# Varying a minibinder against an HTH asnC-type protein

The target is an HTH asnC-type domain-containing protein from Pseudomonadota.

Target sequence: MPDAFDLRILTELQRDARISMPDLSEAVGLSAPACYRRVRALREQGAIEREAALVAPRTMGWLVTMIVLVTLETDKGRVVDDLVARLRQAREVIDVWYVTGDHDLVLQVAAQDMEHYDAFSRRVLHGEEHVRAFKTLVVMQHAKRLAPLPPA

Starting binder sequence: SEEKTLDGMRVTLRRHPRRTALEVDGKARRGRDVHLYVFVILEPDGRTLKAEIYKEKPGDNDELLAILYIPADNPDFIDVIAAKAAALLAALN

Modelled complex:
């Protein structure tokens, strides 16, 4: 179970995963070796899920982002799981959520342009027998992207 | 991680894109086991490595023993650190 120092460490790592142990030490009030040992333990425990750079999609040539609201014909678990497995394999699909409400799945999708998105949707969603409907919302602006979560 | 033995010390290298960390297991003058941590940072000038050497102590009460500044282009910076660690161990009781 993370203690108060662990939560301070995680707070700093969410802001800058490349922070040095001496700088982390100053920020959280532990020795640099203590920070080092705690970070290692947090990784081993799975409290730090993974560490990766957040790259602007435009830099990679992925210029459009869509939110896709999917309504399924059925709620049978195996059918939904098979579809979700295929969605997980599509490189255009950034996130998939099971949701409550009027839709069954929400997808975050990136594409190089709208022509690429159209091809993706035809390949993965259009004509899929278990997809009753889907609605595409084109993202005009990412007003706020991935923010660190403070301790509750 | 990478492990080396130098003068009876075990050195483990853990790599991160901007920094190197080392752990040293050795003995003080009177034979006590001592564990050291070394944190290596590239200074803002882009040309100097700063190495901080800590002695492990119970209760997260680790003690900073030394700070080294080493040219970043020195291919033997691990050997420089290991030599300092050996000298520090030799000075401990």
């Amino acid at each position: 179970m993370p203690d108060a120092f662990d939560l301070r460490i995680l707070t700093e790592l969410q802001r800058d995963a490349r922070i040095s142990m001496p700088d982390l030490s100053e920020a959280v009030g532990l020795s640099a070796p203590a920070c080092y040992r705690r970070v290692r333990a947090l990784r081993e425990q799975g409290a730090i899920e993974r560490e990766a750079a957040l790259v602007a999609p435009r830099t990679m040539g992925w210029l459009v982002t869509m939110i896709v609201l999917v309504t399924l014909e059925t709620d049978k678990g195996r059918v939904v799981d098979d579809l979700v497995a295929r969605l997980r394999q599509a490189r255009e699909v950034i996130d998939v959520w099971y949701v409550t409400g009027d839709h069954d799945l929400v997808l975050q999708v990136a594409a190089q342009d709208m022509e690429h998105y159209d091809a993706f949707s035809r390949r993965v969603l259009h004509g899929e027998e278990h997809v009753r409907a889907f609605k595409t919302l084109v993202v005009m602006q990412h007003a706020k992207r991935l923010a660190p979560l403070p301790p509750a | 991680s990478e492990e080396k033995t130098l003068d009876g010390m075990r050195v483990t290298l853990r790599r991160h894109p901007r920094r190197t960390a080392l752990e040293v297991d050795g003995k003080a003058r009177r034979g006590r086991d001592v564990h050291l941590y070394v944190f290596v940072i590239l200074e803002p000038d882009g040309r100097t490595l700063k190495a901080e050497i800590y002695k492990e102590k119970p209760g997260d009460n680790d003690e900073l023993l030394a700070i080294l500044y080493i040219p970043a282009d020195n291919p033997d910076f691990i050997d420089v650190i290991a030599a300092k660690a050996a000298a520090l161990l030799a000075a401990l009781n």

Every structure here, and every gain, loss or tie in affinity, is computed rather than measured.

## Step 1: Y54W

Y54, on the binder's fifth strand, rests against target A32 and P33. The mutation replaces it with tryptophan.

Predicted affinity is much higher, and Y54W becomes the baseline, the design on which further mutations are made. W54 keeps both contacts and also reaches target S31, so its broader ring probably covers this patch of small residues more fully. Elsewhere, binder H16 gains a hydrogen bond to target Y36, while binder E56 loses a salt bridge to target R37.

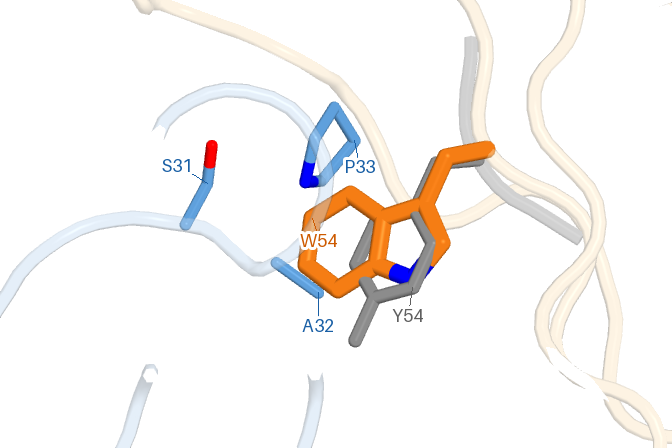
Y54W beside target S31, A32 and P33, with the old side chain in gray, the new one in orange and target residues in blue. Throughout, dashed lines are the polar contacts of just the one model drawn; the description keeps to bonds found in a majority of the models.

## Step 2: T5E and D62E

Two binder residues become glutamate. T5, on the first strand, has no lasting contact with the target. The loop residue D62 hydrogen-bonds to target S31, lies against S31 and P33, and forms a salt bridge with R37.

The pair is predicted to weaken binding sharply, so the baseline stays. The variant cannot be placed reliably on the target. Glutamate keeps the charge of D62, but its extra carbon may misalign the polar contacts. A cost from T5E cannot be excluded.

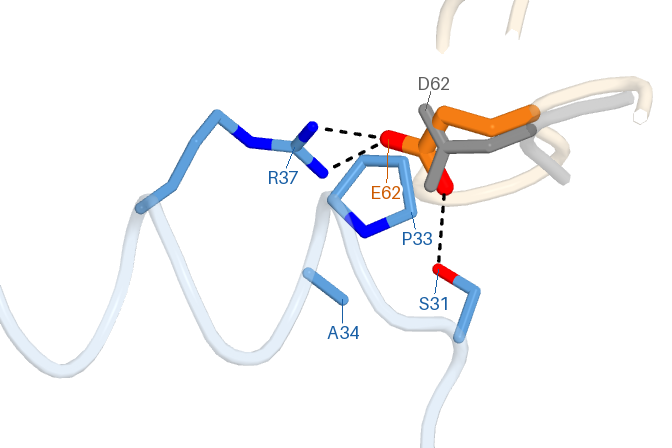
D62E with target S31, P33, A34 and R37.

## Step 3: F39Y and D62E

F39, on the binder's fourth strand, nestles among target M21, P22, A32, P33 and Y36. It becomes tyrosine, while D62, the partner of target S31, P33 and R37, again becomes glutamate.

This variant is predicted to bind far more weakly and is set aside. There is no dependable model of its contacts. A hydroxyl could be hard to bury in the largely nonpolar surroundings of F39, but D62E, shared with the previous step, might account for the loss alone.

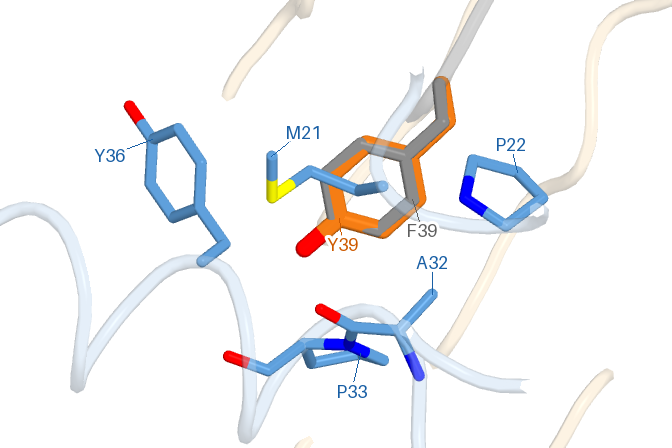
F39Y, with the variant overlaid on the earlier design's pose, among target M21, P22, A32, P33 and Y36.

## Step 4: R18L and D62Y

In the baseline, binder loop residue R18 forms a salt bridge with target E51 and sits near the like charge of target R43. It changes to leucine, and D62, beside target S31, P33 and R37, changes to tyrosine.

Predicted affinity decreases steeply, and neither mutation is kept. How this variant would sit on the target is uncertain. Both mutations remove a salt-bridging charge, and tyrosine may also be too bulky for the aspartate's place, but their effects cannot be separated.

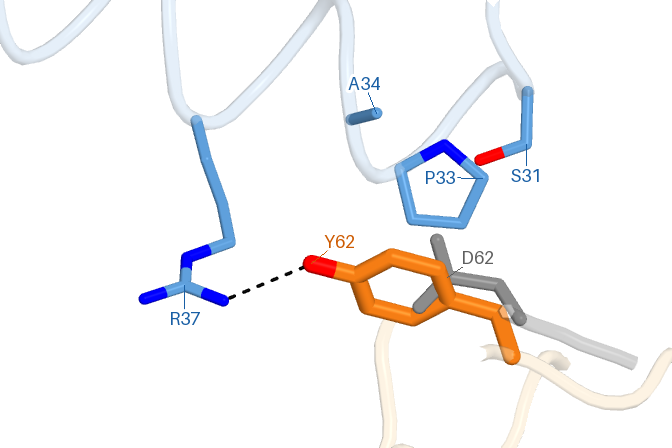
D62Y alongside target S31, P33, A34 and R37.

## Step 5: I41F

Binder I41 lies on the fourth strand and touches target P22. Phenylalanine puts an aromatic ring in place of its branched side chain.

The mutation is expected to hurt, so the baseline keeps isoleucine. F41 reaches target S20 as well as P22, and binder R14 takes over from H16 in hydrogen-bonding to target Y36. These contacts do not explain the decline, though the ring may be an awkward fit beside the proline.

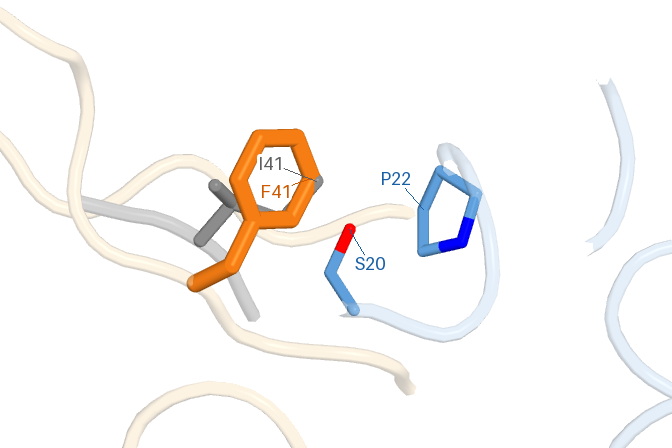
I41F next to target S20 and P22.

## Step 6: F39V and D62M

Valine replaces binder F39, whose ring spans target M21, P22, A32, P33 and Y36. Methionine replaces binder D62 at its contact with target S31, P33 and R37.

Predicted affinity is far lower, leaving the baseline in place. No trustworthy bound arrangement emerges. Valine probably leaves a gap where the ring was, and methionine cannot form the aspartate's salt bridge. Either or both could be responsible.

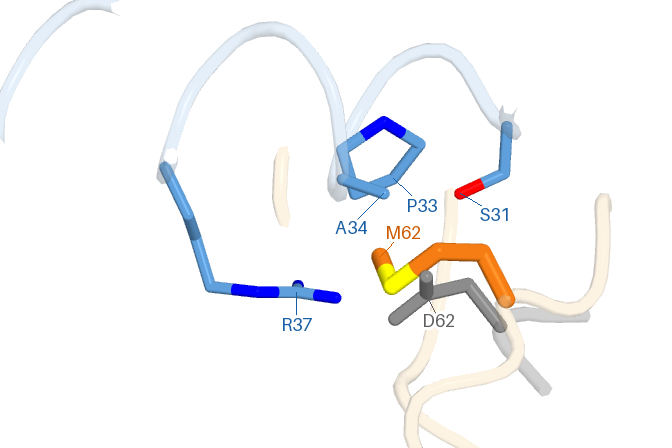
D62M, with the variant superimposed on the earlier design's pose, near target S31, P33, A34 and R37.

## Step 7: W54M

The binder's W54 covers target S31, A32 and P33. This step exchanges it for methionine, which is also hydrophobic but slender and flexible.

The exchange is predicted to weaken binding greatly, and tryptophan stays. With M54, the binder has no clear placement on the target. Since tryptophan also outranks tyrosine here, the patch seems to call for a broad, rigid surface, which hydrophobicity alone does not provide.

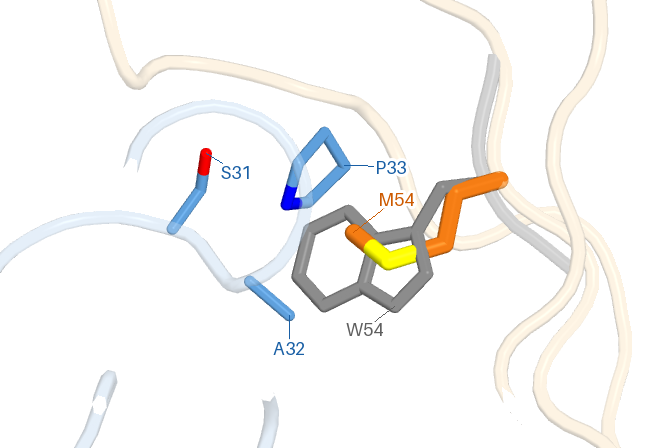
W54M, with the variant laid over the earlier design's pose, beside target S31, A32 and P33.

## Step 8: R18Q

Binder R18, paired with target E51 and close to target R43, becomes glutamine, a polar residue with no charge.

Predicted affinity is about the same, and the baseline is retained. Q18 leans against the target's own R18, while binder H16 loses its hold on target Y36. The positive charge appears dispensable, which casts more suspicion on D62Y in step 4, although leucine was not tried alone.

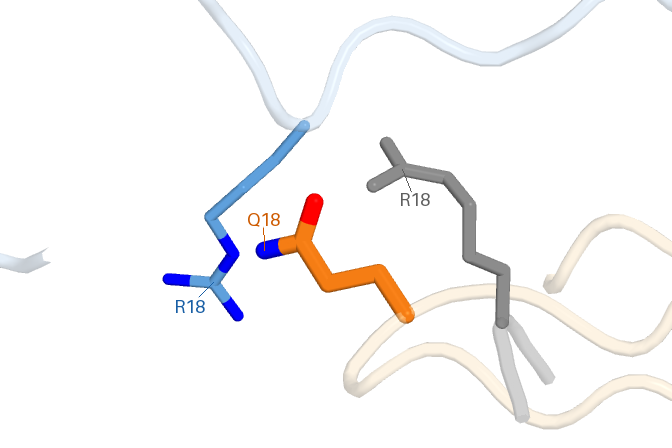
Binder mutation R18Q near target R18, with the old binder overlaid on the new pose.

## Step 9: R14S and I41V

Both mutations shorten a binder side chain. R14, on the second strand, makes no consistent target contact in the baseline, and I41 touches target P22.

Together they are predicted to strengthen binding, and both enter the baseline. S14 only grazes target Y36, and V41 still meets P22. Binder R18 and R19 now lie near target R18, while binder H16 leaves target Y36. Smaller side chains may let the sheet settle more comfortably, which would fit the result for I41F, but neither mutation can be credited separately.

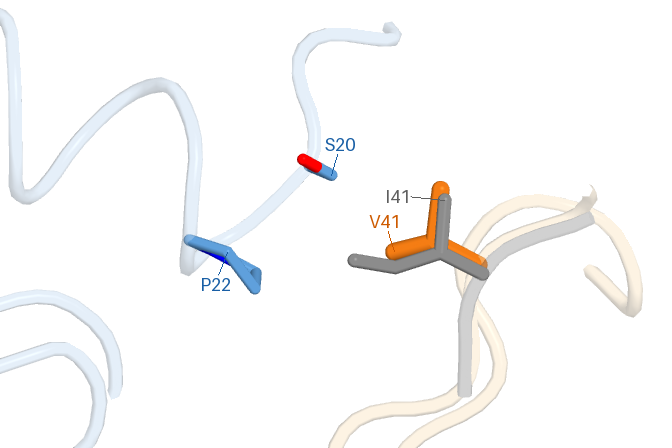
I41V with target S20 and P22.

## Step 10: R19Y

On the binder's third strand, R19 hydrogen-bonds to the backbone of target A17 and rests against target R18. It is mutated to tyrosine.

Predicted affinity increases, so R19Y is carried forward. Y19 lies against target S20 and M21. In the adjoining loop, binder P17 now touches target R18, and binder R18 forms a salt bridge with target D16. Two hydrogen bonds disappear, from binder E23 to target Y36 and from binder Y37 to target R37. The ring's packing, along with one less positive charge beside a target arginine, plausibly outweighs those losses.

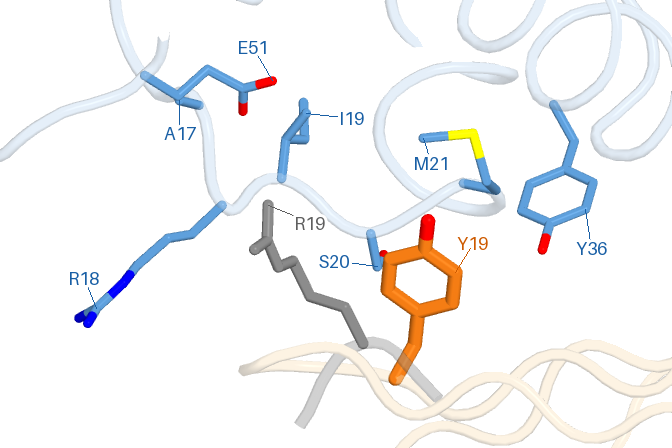
R19Y amid target A17, R18, I19, S20, M21, Y36 and E51.

## Step 11: R18W and E56I

Two charged binder loop residues turn hydrophobic. R18 currently pairs with target D16 and lies along target R18, while E56 just brushes target R37.

The combination is expected to hurt badly and is dropped. W18 still contacts target R18 but has no salt bridge to D16, and I56 touches target P33. Removing an acid near target R37 may be costly, or the new side chains may suit the loops poorly. The contacts do not settle which mutation matters more.

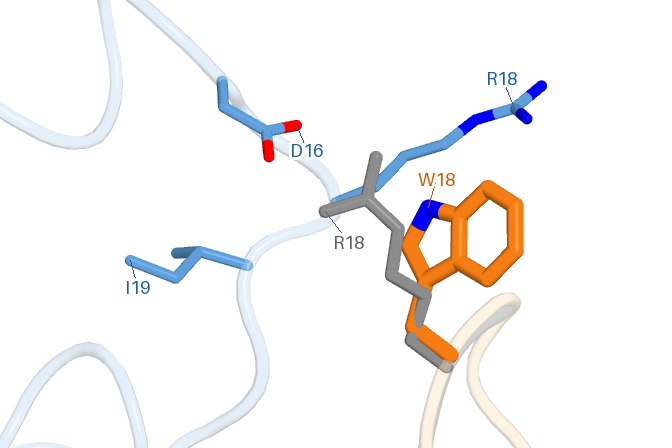
Binder mutation R18W beside target D16, R18 and I19.

## Step 12: E52Q

E52, on the binder's fifth strand, sits against target P22. Glutamine preserves its shape while removing its charge.

There is little change in predicted affinity, and the baseline keeps E52. Q52 makes the same contact with the proline. The glutamate has no salt bridge to the target, which is probably why its charge counts for little.

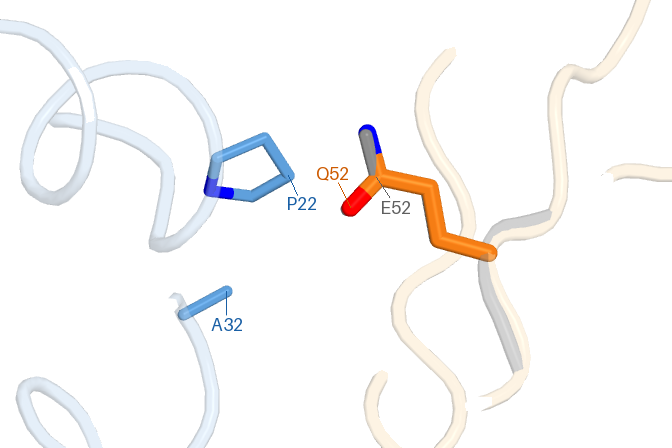
E52Q near target P22 and A32.

## Step 13: R18M

This time methionine, long and unbranched but neutral, replaces binder R18 at its contacts with target D16 and R18.

The variant is predicted to bind about as tightly as the baseline and is not adopted. M18 stays against target R18 and gives up the salt bridge to D16. As with glutamine, the result suggests that an ion pair here adds little, perhaps because water competes for it. Losing that bridge is thus unlikely to explain step 11 by itself.

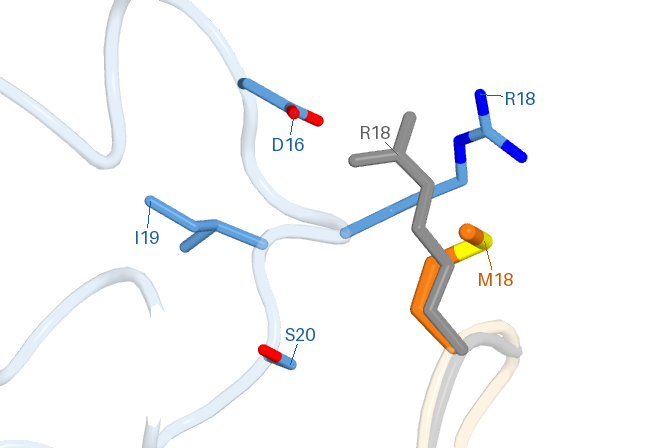
Binder mutation R18M with target D16, R18, I19 and S20.

## Step 14: E52W

Binder E52, the neighbor of target P22, now becomes the much larger tryptophan.

Predicted affinity holds roughly level, so the baseline is unchanged. W52 touches P22 and picks up no other partner. Unlike at position 54, the big ring apparently finds no additional surface to cover.

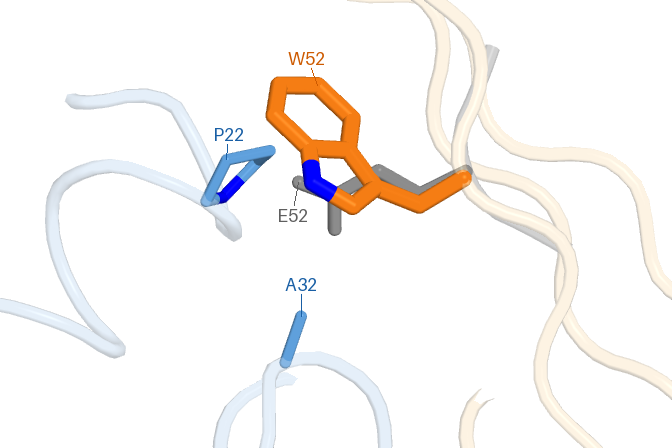
E52W beside target P22 and A32.

## Step 15: E52T

Threonine, short and branched, takes the place of binder E52 next to target P22.

The mutation is expected to be neutral and is not carried forward. T52 makes no persistent contact with the target. This suggests that the position contributes little, possibly because binder F39 and V41 already cover the proline.

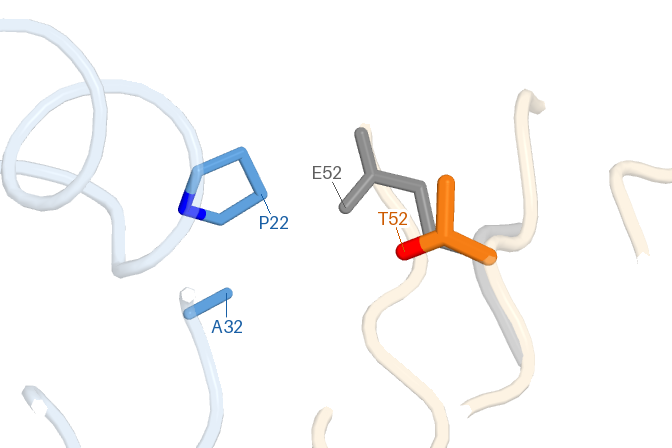
E52T with target P22 and A32.

## Step 16: A21E and R47D

This step introduces two acids into the binder. A21, on the third strand, touches target Y36, while the loop residue R47 has no regular partner on the target.

Predicted affinity is essentially unchanged, and the baseline stands. E21 both rests on target Y36 and hydrogen-bonds to it, but binder E23 no longer packs against that ring. D47 remains unengaged. One contact with Y36 may simply have been traded for another.

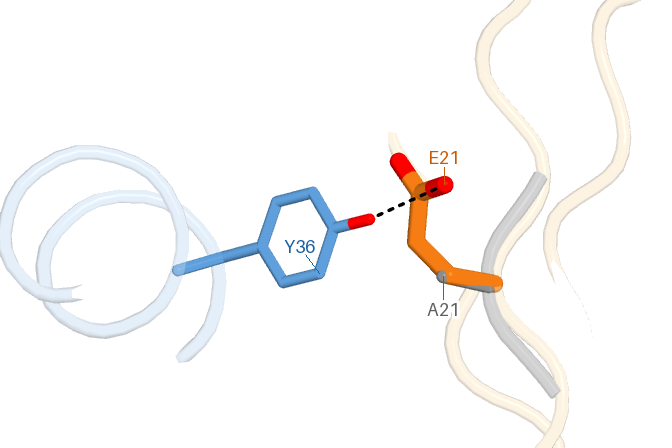
A21E next to target Y36.

## Step 17: D60E

Binder loop residue D60 lies against target A34 and forms salt bridges with target R37 and R38. Glutamate lengthens it by one carbon.

The change is predicted neither to strengthen nor to weaken binding appreciably, and D60 stays. Yet E60 holds no stable target contact, and binder E52 also loses touch with target P22. The contacts do not explain the tie, though the retained charge might still attract the arginines from a distance.

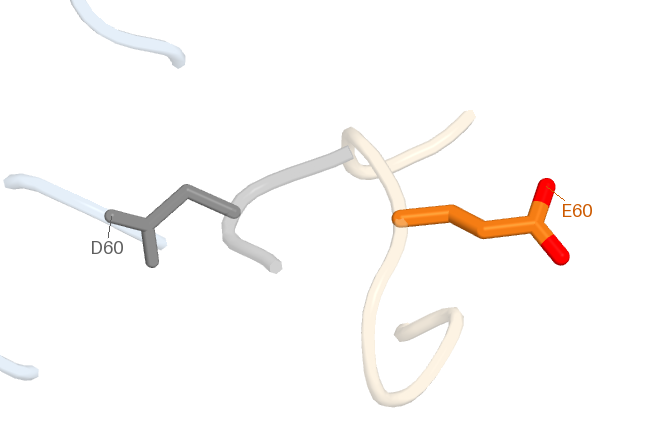
D60E, with the old binder overlaid on the new pose and no target residue near enough to draw.

## The resulting design

The best design overall is the baseline from step 10, carrying R14S, R19Y, I41V and Y54W. It is predicted to bind much more tightly than the starting binder, and its interface is modelled with confidence.

Final binder sequence: SEEKTLDGMRVTLSRHPRYTALEVDGKARRGRDVHLYVFVVLEPDGRTLKAEIWKEKPGDNDELLAILYIPADNPDFIDVIAAKAAALLAALN

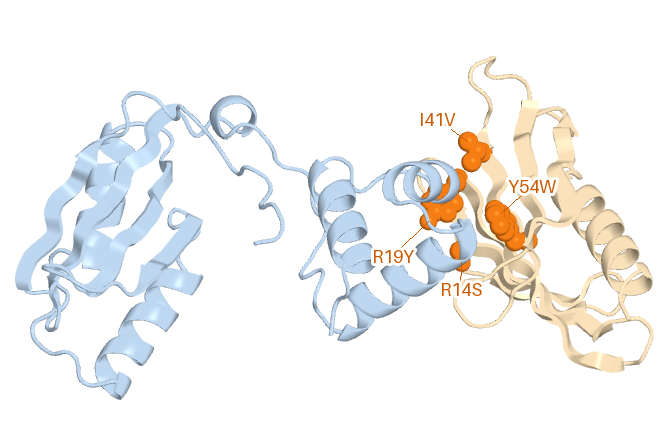
The whole final complex, with the target in pale blue, the binder in pale orange and side chains that differ from the start as orange spheres.

## What this target wants from a binder

The predictions favor aromatic side chains spread across the binder's sheet. W54 covers target S31, A32 and P33, and Y19 meets target S20 and M21. Binder F39 spans the target helices bearing P22 and P33, while binder Y37 lies on target P33, Y36 and R37. Single mutations support the choices at 19 and 54, whereas F39 changed only in pairs and Y37 was never varied. Small residues are favored at binder 14 and 41, with serine and valine tested together.

Around this core, the favored design sets acids against target arginines: E23 with R40, D60 with R37 and R38, and D62 with R37. Aspartate is the prudent choice at 62, since every variant lacking it has far lower predicted affinity, although each carries a second mutation. Binder position 52 tolerates varied side chains, 18 accepts glutamine or methionine, and 60 accepts glutamate.

The predictions argue against methionine at 54, phenylalanine at 41 and the combination of R18W with E56I, and they suggest caution in replacing F39.